The target is the self-protective colicin-like immunity protein from Actinomycetes.

Target sequence: MTTHGEHRIRTWRRPSEVTPGSAVARQLDLMRRLVDGHLTGPDFARAWLAARRDLLHGGERVREPFERALSEVFYLLDDYPIDPALRSPGDTTDEQLHQGVRDALAKLADLER

Starting binder sequence: VEELKRMLWTALATWDAAYNLIVRTNDDNSIDKKDKWSILKKATKVRSGAVAAILDLLDLIEIVESQ

Computed backbone of the complex, before any changes:
């Protein structure tokens, strides 16, 4: 029984470094599934934010500019009502969410180069 | 360092509370539409502020521990 190992933070600078099965790996997979049309916006929003909760609790960190790409998705979701009946002008649309996630994936692909 | 870690735990708890409130609010169809919108707007701001605090505290802990 050792509690000292629980203080270690796993840190990644690019997607290729991310441990399979991690919360960050799940977020990346969800982004790909959204872009590929295999996941709806509301289902993506629920799952992606749940993975972010696990990331924050699990001691996972990503560094700049990886962090910025994920933060952009997070802030898109702040303005994305999961309930379509609550949508108003200026909120993120399904189309804007898809495009923003596609843009984030492109930025992340550039980190590998 | 220990006080920074306590601040981090507080920020995580705040994020969790806001996150859970958002989830419950989205799933509760008995809440009037105007109230639901107001709760979600406020809770989302709390969640965003908490995550910003968490990220800064993680940076601070790393800096202090590297000295």
């Amino acid at each position: 029984m050792t509690t000292h190992g629980e203080h270690r933070i796993r840190t990644w600078r690019r997607p290729s470094e991310v441990t399979p099965g991690s919360a960050v790996a799940r977020q990346l997979d969800l982004m790909r599934r959204l872009v590929d049309g295999h996941l709806t916006g509301p289902d993506f929003a629920r799952a992606w934010l749940a993975a972010r909760r696990d990331l924050l609790h699990g001691g996972e960190r990503v560094r700049e500019p990886f962090e910025r790409a994920l933060s952009e998705v997070f802030y898109l979701l702040d303005d994305y009502p999961i309930d379509p009946a609550l949508r108003s002008p200026g909120d993120t649309t399904d189309e804007q969410l898809h495009q923003g996630v596609r843009d984030a994936l492109a930025k992340l692909a550039d980190l590998e180069r | 360092v220990e006080e920074l870690k306590r601040m981090l735990w507080t920020a995580l708890a705040t994020w969790d509370a806001a996150y859970n409130l958002i989830v419950r609010t989205n799933d509760d169809n008995s809440i009037d539409k105007k109230d639901k919108w107001s709760i979600l707007k406020k809770a989302t701001k709390v969640r965003s502020g908490a995550v910003a605090a968490i990220l800064d505290l993680l940076d601070l802990i790393e800096i202090v521990e590297s000295q």

All structures and binding outcomes described here are computed predictions, not measurements.

What happens when the starting binder, our first reference, takes Y19F and S48F together?

Prediction: The variant ranks far lower. In the reference, Y19 on the binder's first helix rests against target L49, A50 and R53, while S48 on its second helix hydrogen-bonds to target D78. Both changes remove a hydroxyl and S48F adds bulk, but the variant has no reliable modelled pose, and neither change can be blamed alone.

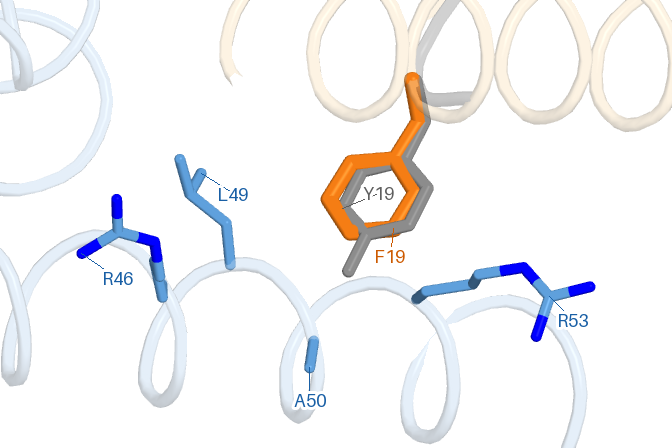
Y19F is overlaid on the reference pose near target L49, A50 and R53, with the old side chain gray, the new one orange and target residues blue. The close-ups each come from a single predicted structure, whose polar contacts are dashed; the text counts only contacts that most of the models share.

How does the binder fare with W15R and S48Y?

Prediction: Binding is expected to be much weaker. Binder W15, on the first helix, lies against target R53 and L56. Arginine there could repel R53, and tyrosine at 48 could crowd target D78, though the new binding geometry is too uncertain to tell.

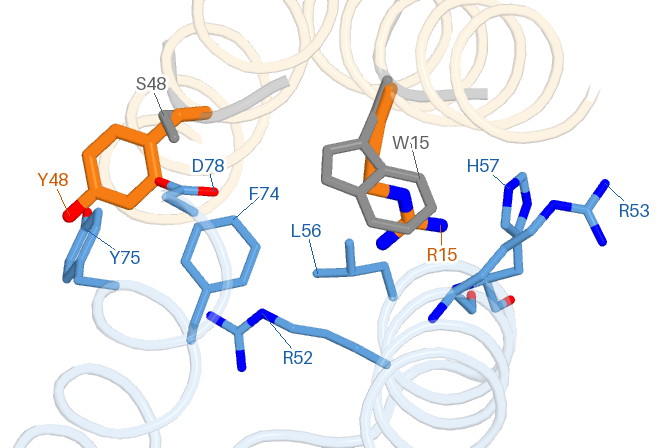
W15R and S48Y are overlaid on the reference pose near target R53, L56 and D78.

What does K33E, a charge reversal on the binder's second helix, do?

Prediction: It underperforms heavily in silico. Binder K33 touches L86 in a target loop, and the variant cannot be placed reliably. Glutamate offers leucine less hydrocarbon than lysine does, but that hardly explains so large a drop.

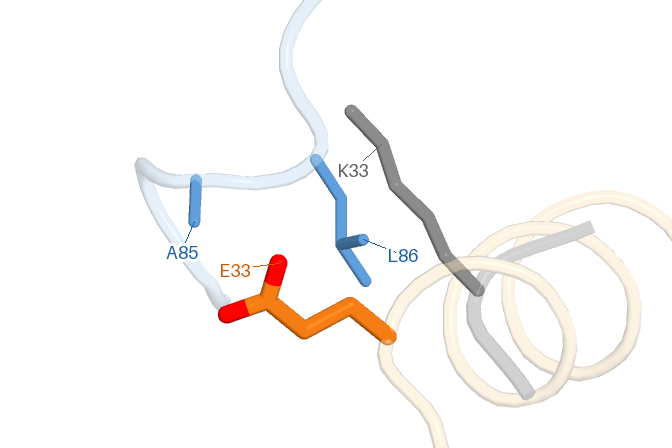
K33E is shown beside target A85 and L86.

One turn along, what follows from K36L?

Prediction: This change is expected to reduce affinity sharply. Binder K36 also meets target L86, which might seem a natural partner for leucine. The modelled complex becomes uncertain, however, and the contacts do not explain why.

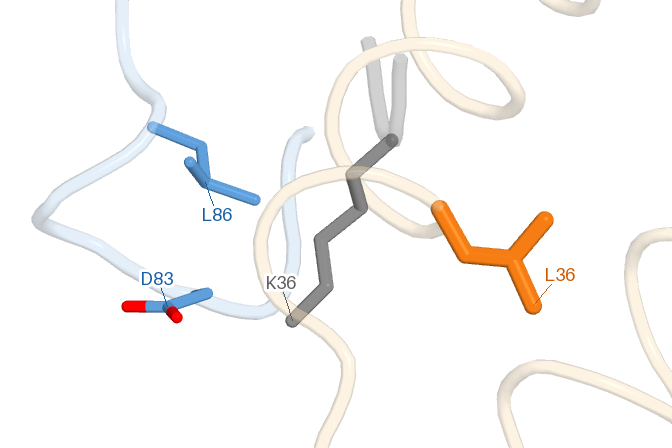
K36L is shown with target D83 and L86.

How does E62Q, late in the binder's second helix, compare?

Prediction: It ranks lower. Binder E62 forms a salt bridge with R63 on a target strand. Glutamine has a similar shape but no charge, suggesting that the charge matters, although the variant's own contacts are unresolved.

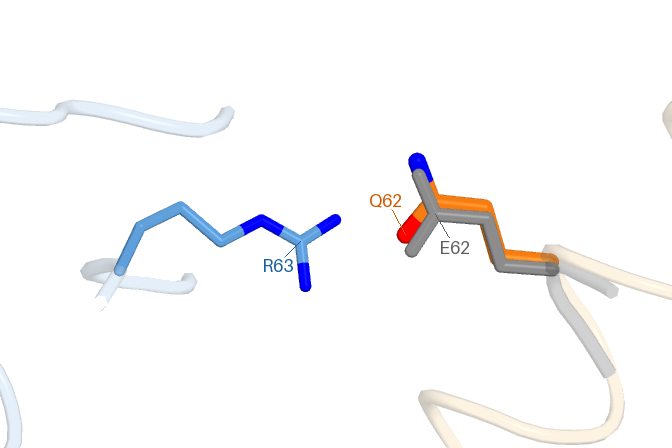
E62Q is overlaid on the reference pose beside target R63.

And what of the shorter amide, E62N?

Prediction: Modelled binding is again weaker than the reference's. No dependable pose emerges, but asparagine likewise cannot form a salt bridge with target R63, which fits the same reading.

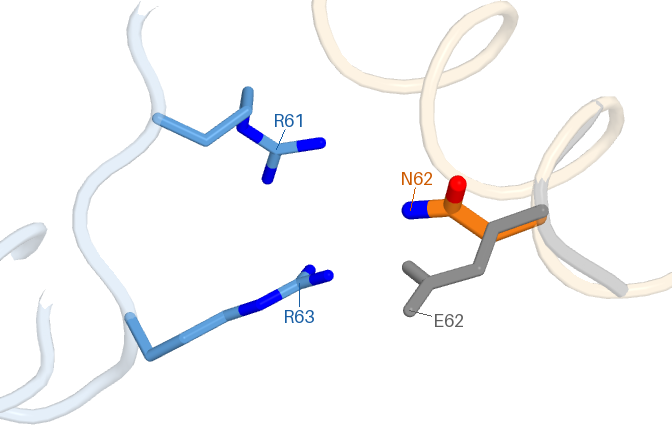
E62N is overlaid on the reference pose near target R61 and R63.

What comes of combining K36E with L58F?

Prediction: The pair ranks far lower. In the reference, binder K36 contacts target L86, and L58, further along the second helix, leans on target R61. With no trustworthy pose for the variant, the reversed charge, the bulky ring or both could be responsible.

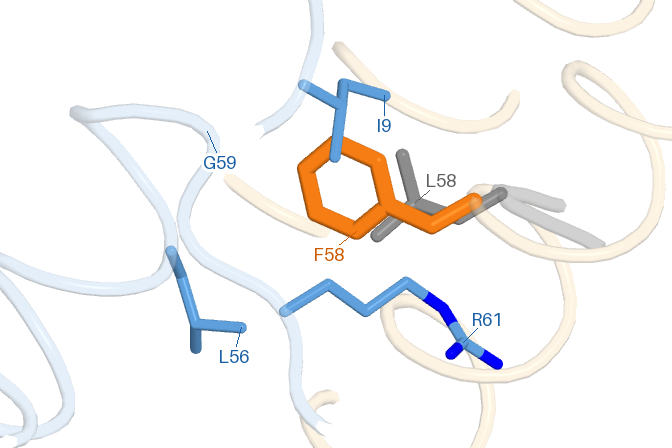
L58F is shown near target L56 and R61.

Where do L12I and L55E leave the binder?

Prediction: It ranks about the same, and the reference stays. On the first helix, I12 only grazes target L56 and H57, whereas L12 sits against L56. On the second, L55 has little contact with the target, while E55 hydrogen-bonds to target S71 but approaches the like charge of target E67. Binder W15 also gains contact with target R52, so gains and losses may cancel.

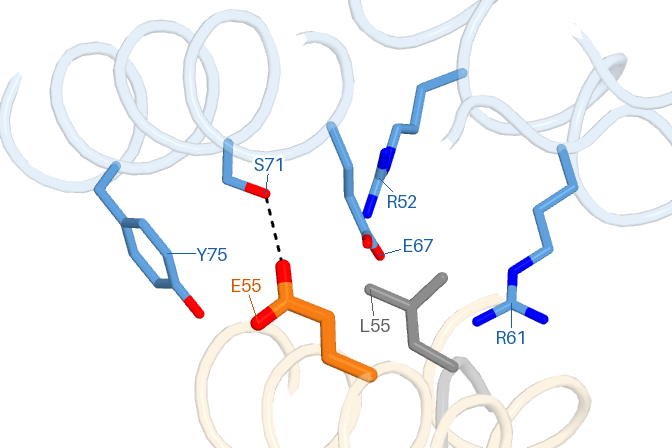
L55E is shown with target R52, E67 and S71.

What if D59E lengthens an acidic side chain on the second helix?

Prediction: The variant underperforms in silico. Binder D59 makes a salt bridge with target R61. Glutamate keeps the charge, so reach and geometry may matter here, though its placement is uncertain.

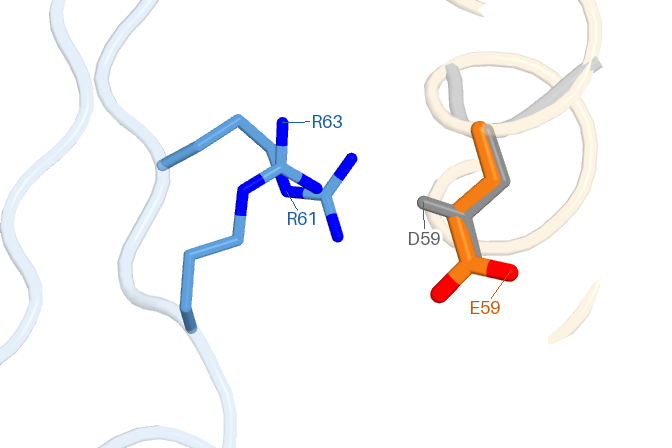
D59E is overlaid on the reference pose near target R61 and R63.

On the first helix, what is the effect of D16L?

Prediction: Affinity is expected to fall. Binder D16 forms a salt bridge with target R53 and a hydrogen bond with target H57. Leucine's side chain can make neither, a plausible cause even without a settled pose.

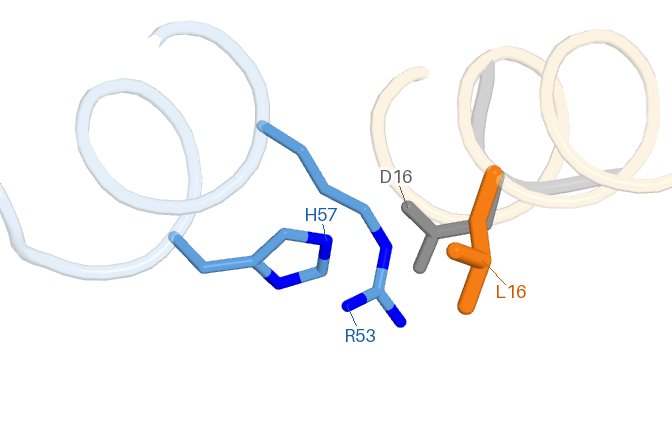
D16L is overlaid on the reference pose beside target R53 and H57.

How does L58K fare?

Prediction: Modelled binding is much stronger, and this variant becomes the reference. Like leucine, binder K58 lies against target R61, but it also hydrogen-bonds to the backbone of target L56. Lysine probably suits this spot because its hydrocarbon stem preserves packing while its amine reaches a carbonyl near the end of a target helix.

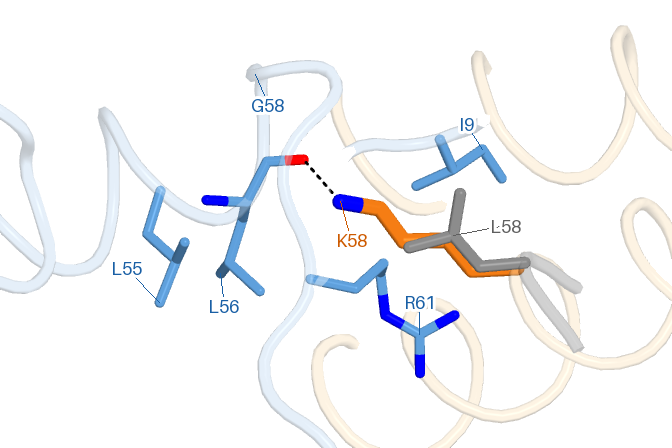
L58K is shown with target L55, L56, G58 and R61.

With K58 in place, what do W37K and T44K on the second helix do?

Prediction: Together they outperform the reference in silico, and both are carried forward. Binder W37 only skims target L86 and S88, whereas K37 settles against L86 and hydrogen-bonds to S88. Binder T44 scarcely reaches target D78, whereas K44 lies against it and hydrogen-bonds to the backbone of target D78 and Y80. These gains appear to outweigh a lost salt bridge between binder K41 and target D91, but neither change earns the credit alone.

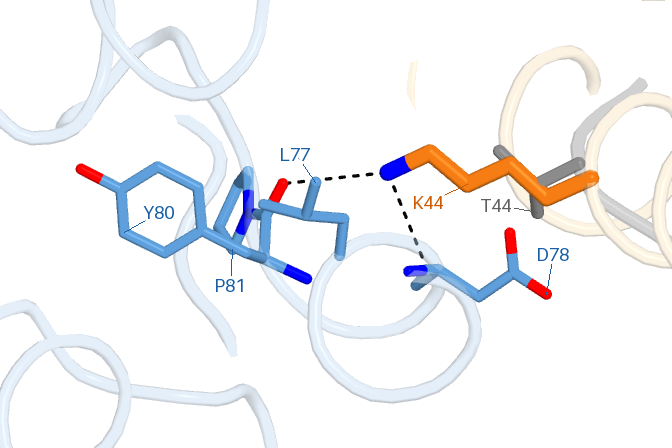
T44K is shown near target D78, Y80 and P81.

What happens when this reference takes K44E and D59T?

Prediction: It ranks far lower. Binder E44 still touches target D78 but loses the backbone hydrogen bonds, as expected of a side chain that cannot donate to carbonyls. Binder T59 has a hydrogen bond to target R61 in place of the salt bridge, and R61 now contacts binder E62 instead of K58. Either change could drive the decline.

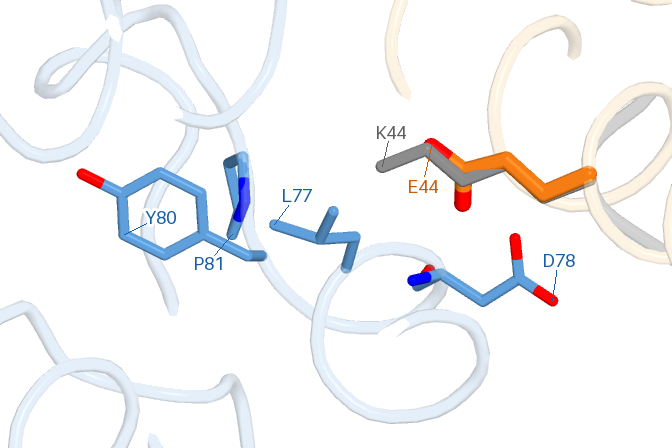
K44E is shown with target L77, D78 and Y80.

What about D59H alone?

Prediction: Computed binding is weaker. Binder H59 hardly meets target R61, and the salt bridge is gone. Taken with D59E and D59T, this suggests that both the charge and the short length of aspartate fit here.

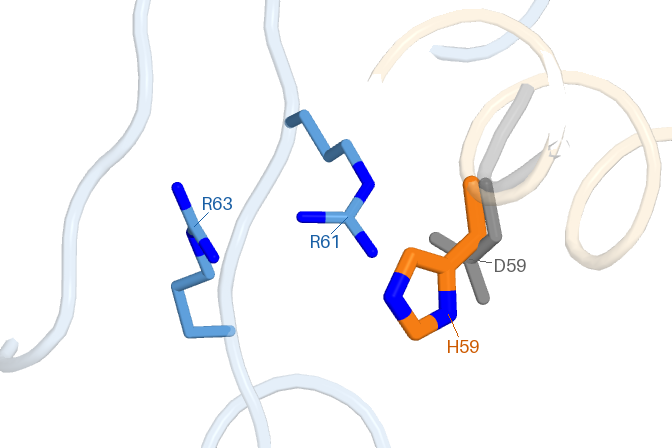
D59H is shown beside target R61 and R63.

How do D16H and S48M perform together?

Prediction: They are expected to reduce affinity greatly. Binder H16 touches target R53 but loses the salt bridge, along with the hydrogen bond to target H57. Binder M48 trades its hydrogen bond to target D78 for packing against target F74, Y75 and D78. Elsewhere, binder K44 loses its bond to target Y80, and binder R47 parts from target L49. The new packing apparently cannot cover these losses, though each change's share is unknown.

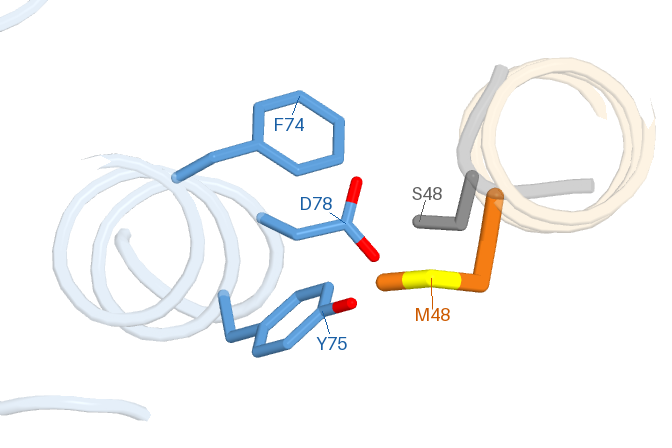
S48M is shown with target F74, Y75 and D78.

What does D16W do by itself?

Prediction: The variant underperforms by a wide margin in silico. Binder W16 rests on target R53 without aspartate's polar bonds to target R53 and H57, and binder K44 again lets go of target Y80. As with leucine and histidine, extra surface seems a poor substitute for the carboxylate.

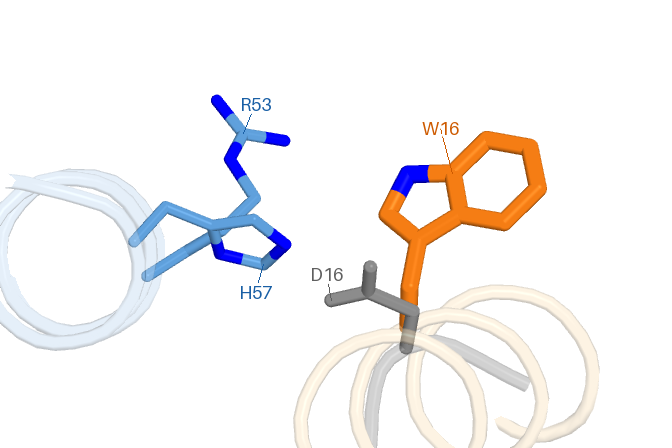
D16W is shown beside target R53 and H57.

What if V51E puts a charge in the middle of the second helix?

Prediction: The variant ranks far higher and becomes the reference. Binder V51 contacts target L56 and F74, while E51 keeps the F74 contact and forms a salt bridge with target R52. Binder W15 also gains contact with target R52 and F74, and binder S48 with F74. A site that looks hydrophobic probably welcomes glutamate because an arginine lies within reach.

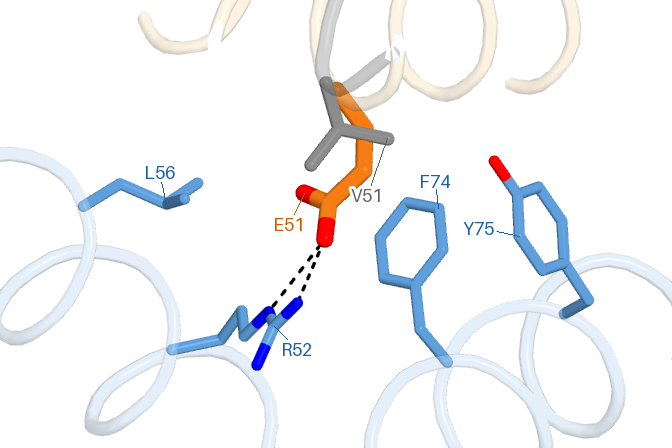
V51E is shown with target R52, L56 and F74.

The best design overall carries W37K, T44K, V51E and L58K. It ranks far above the start, and its interface is modelled with confidence.

Final binder sequence: VEELKRMLWTALATWDAAYNLIVRTNDDNSIDKKDKKSILKKAKKVRSGAEAAILDLKDLIEIVESQ

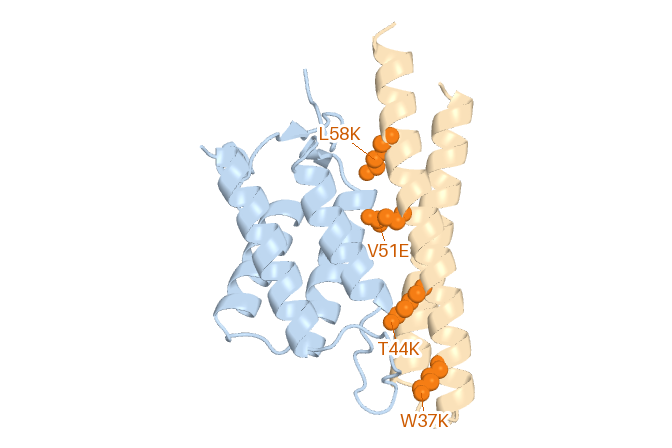
The whole final complex is shown with the target pale blue, the binder pale orange and the side chains that differ from the start as orange spheres.

The predictions favor a binder that meets this target's arginines with acidic side chains: binder D16 with target R53, E51 with R52, D59 with R61 and E62 with R63. They also favor lysines that can both pack and donate hydrogen bonds. The clearest is binder K58, at the backbone of target L56. Binder K37, at target S88, and K44, at the backbone of target D78 and Y80, are supported as a pair.

Around these polar contacts, binder L12, W15 and I54 supply hydrophobic packing against target L56, binder Y19 covers target L49 and R53, and binder R47 pairs with target D78. The predictions also favor keeping binder K33 and K36 beside target L86, though the reason is unclear. They argue against removing the charge at binder positions 16, 59 or 62, and against lengthening D59. Bulky residues at binder position 48 look unfavorable too, although they appear only alongside other changes.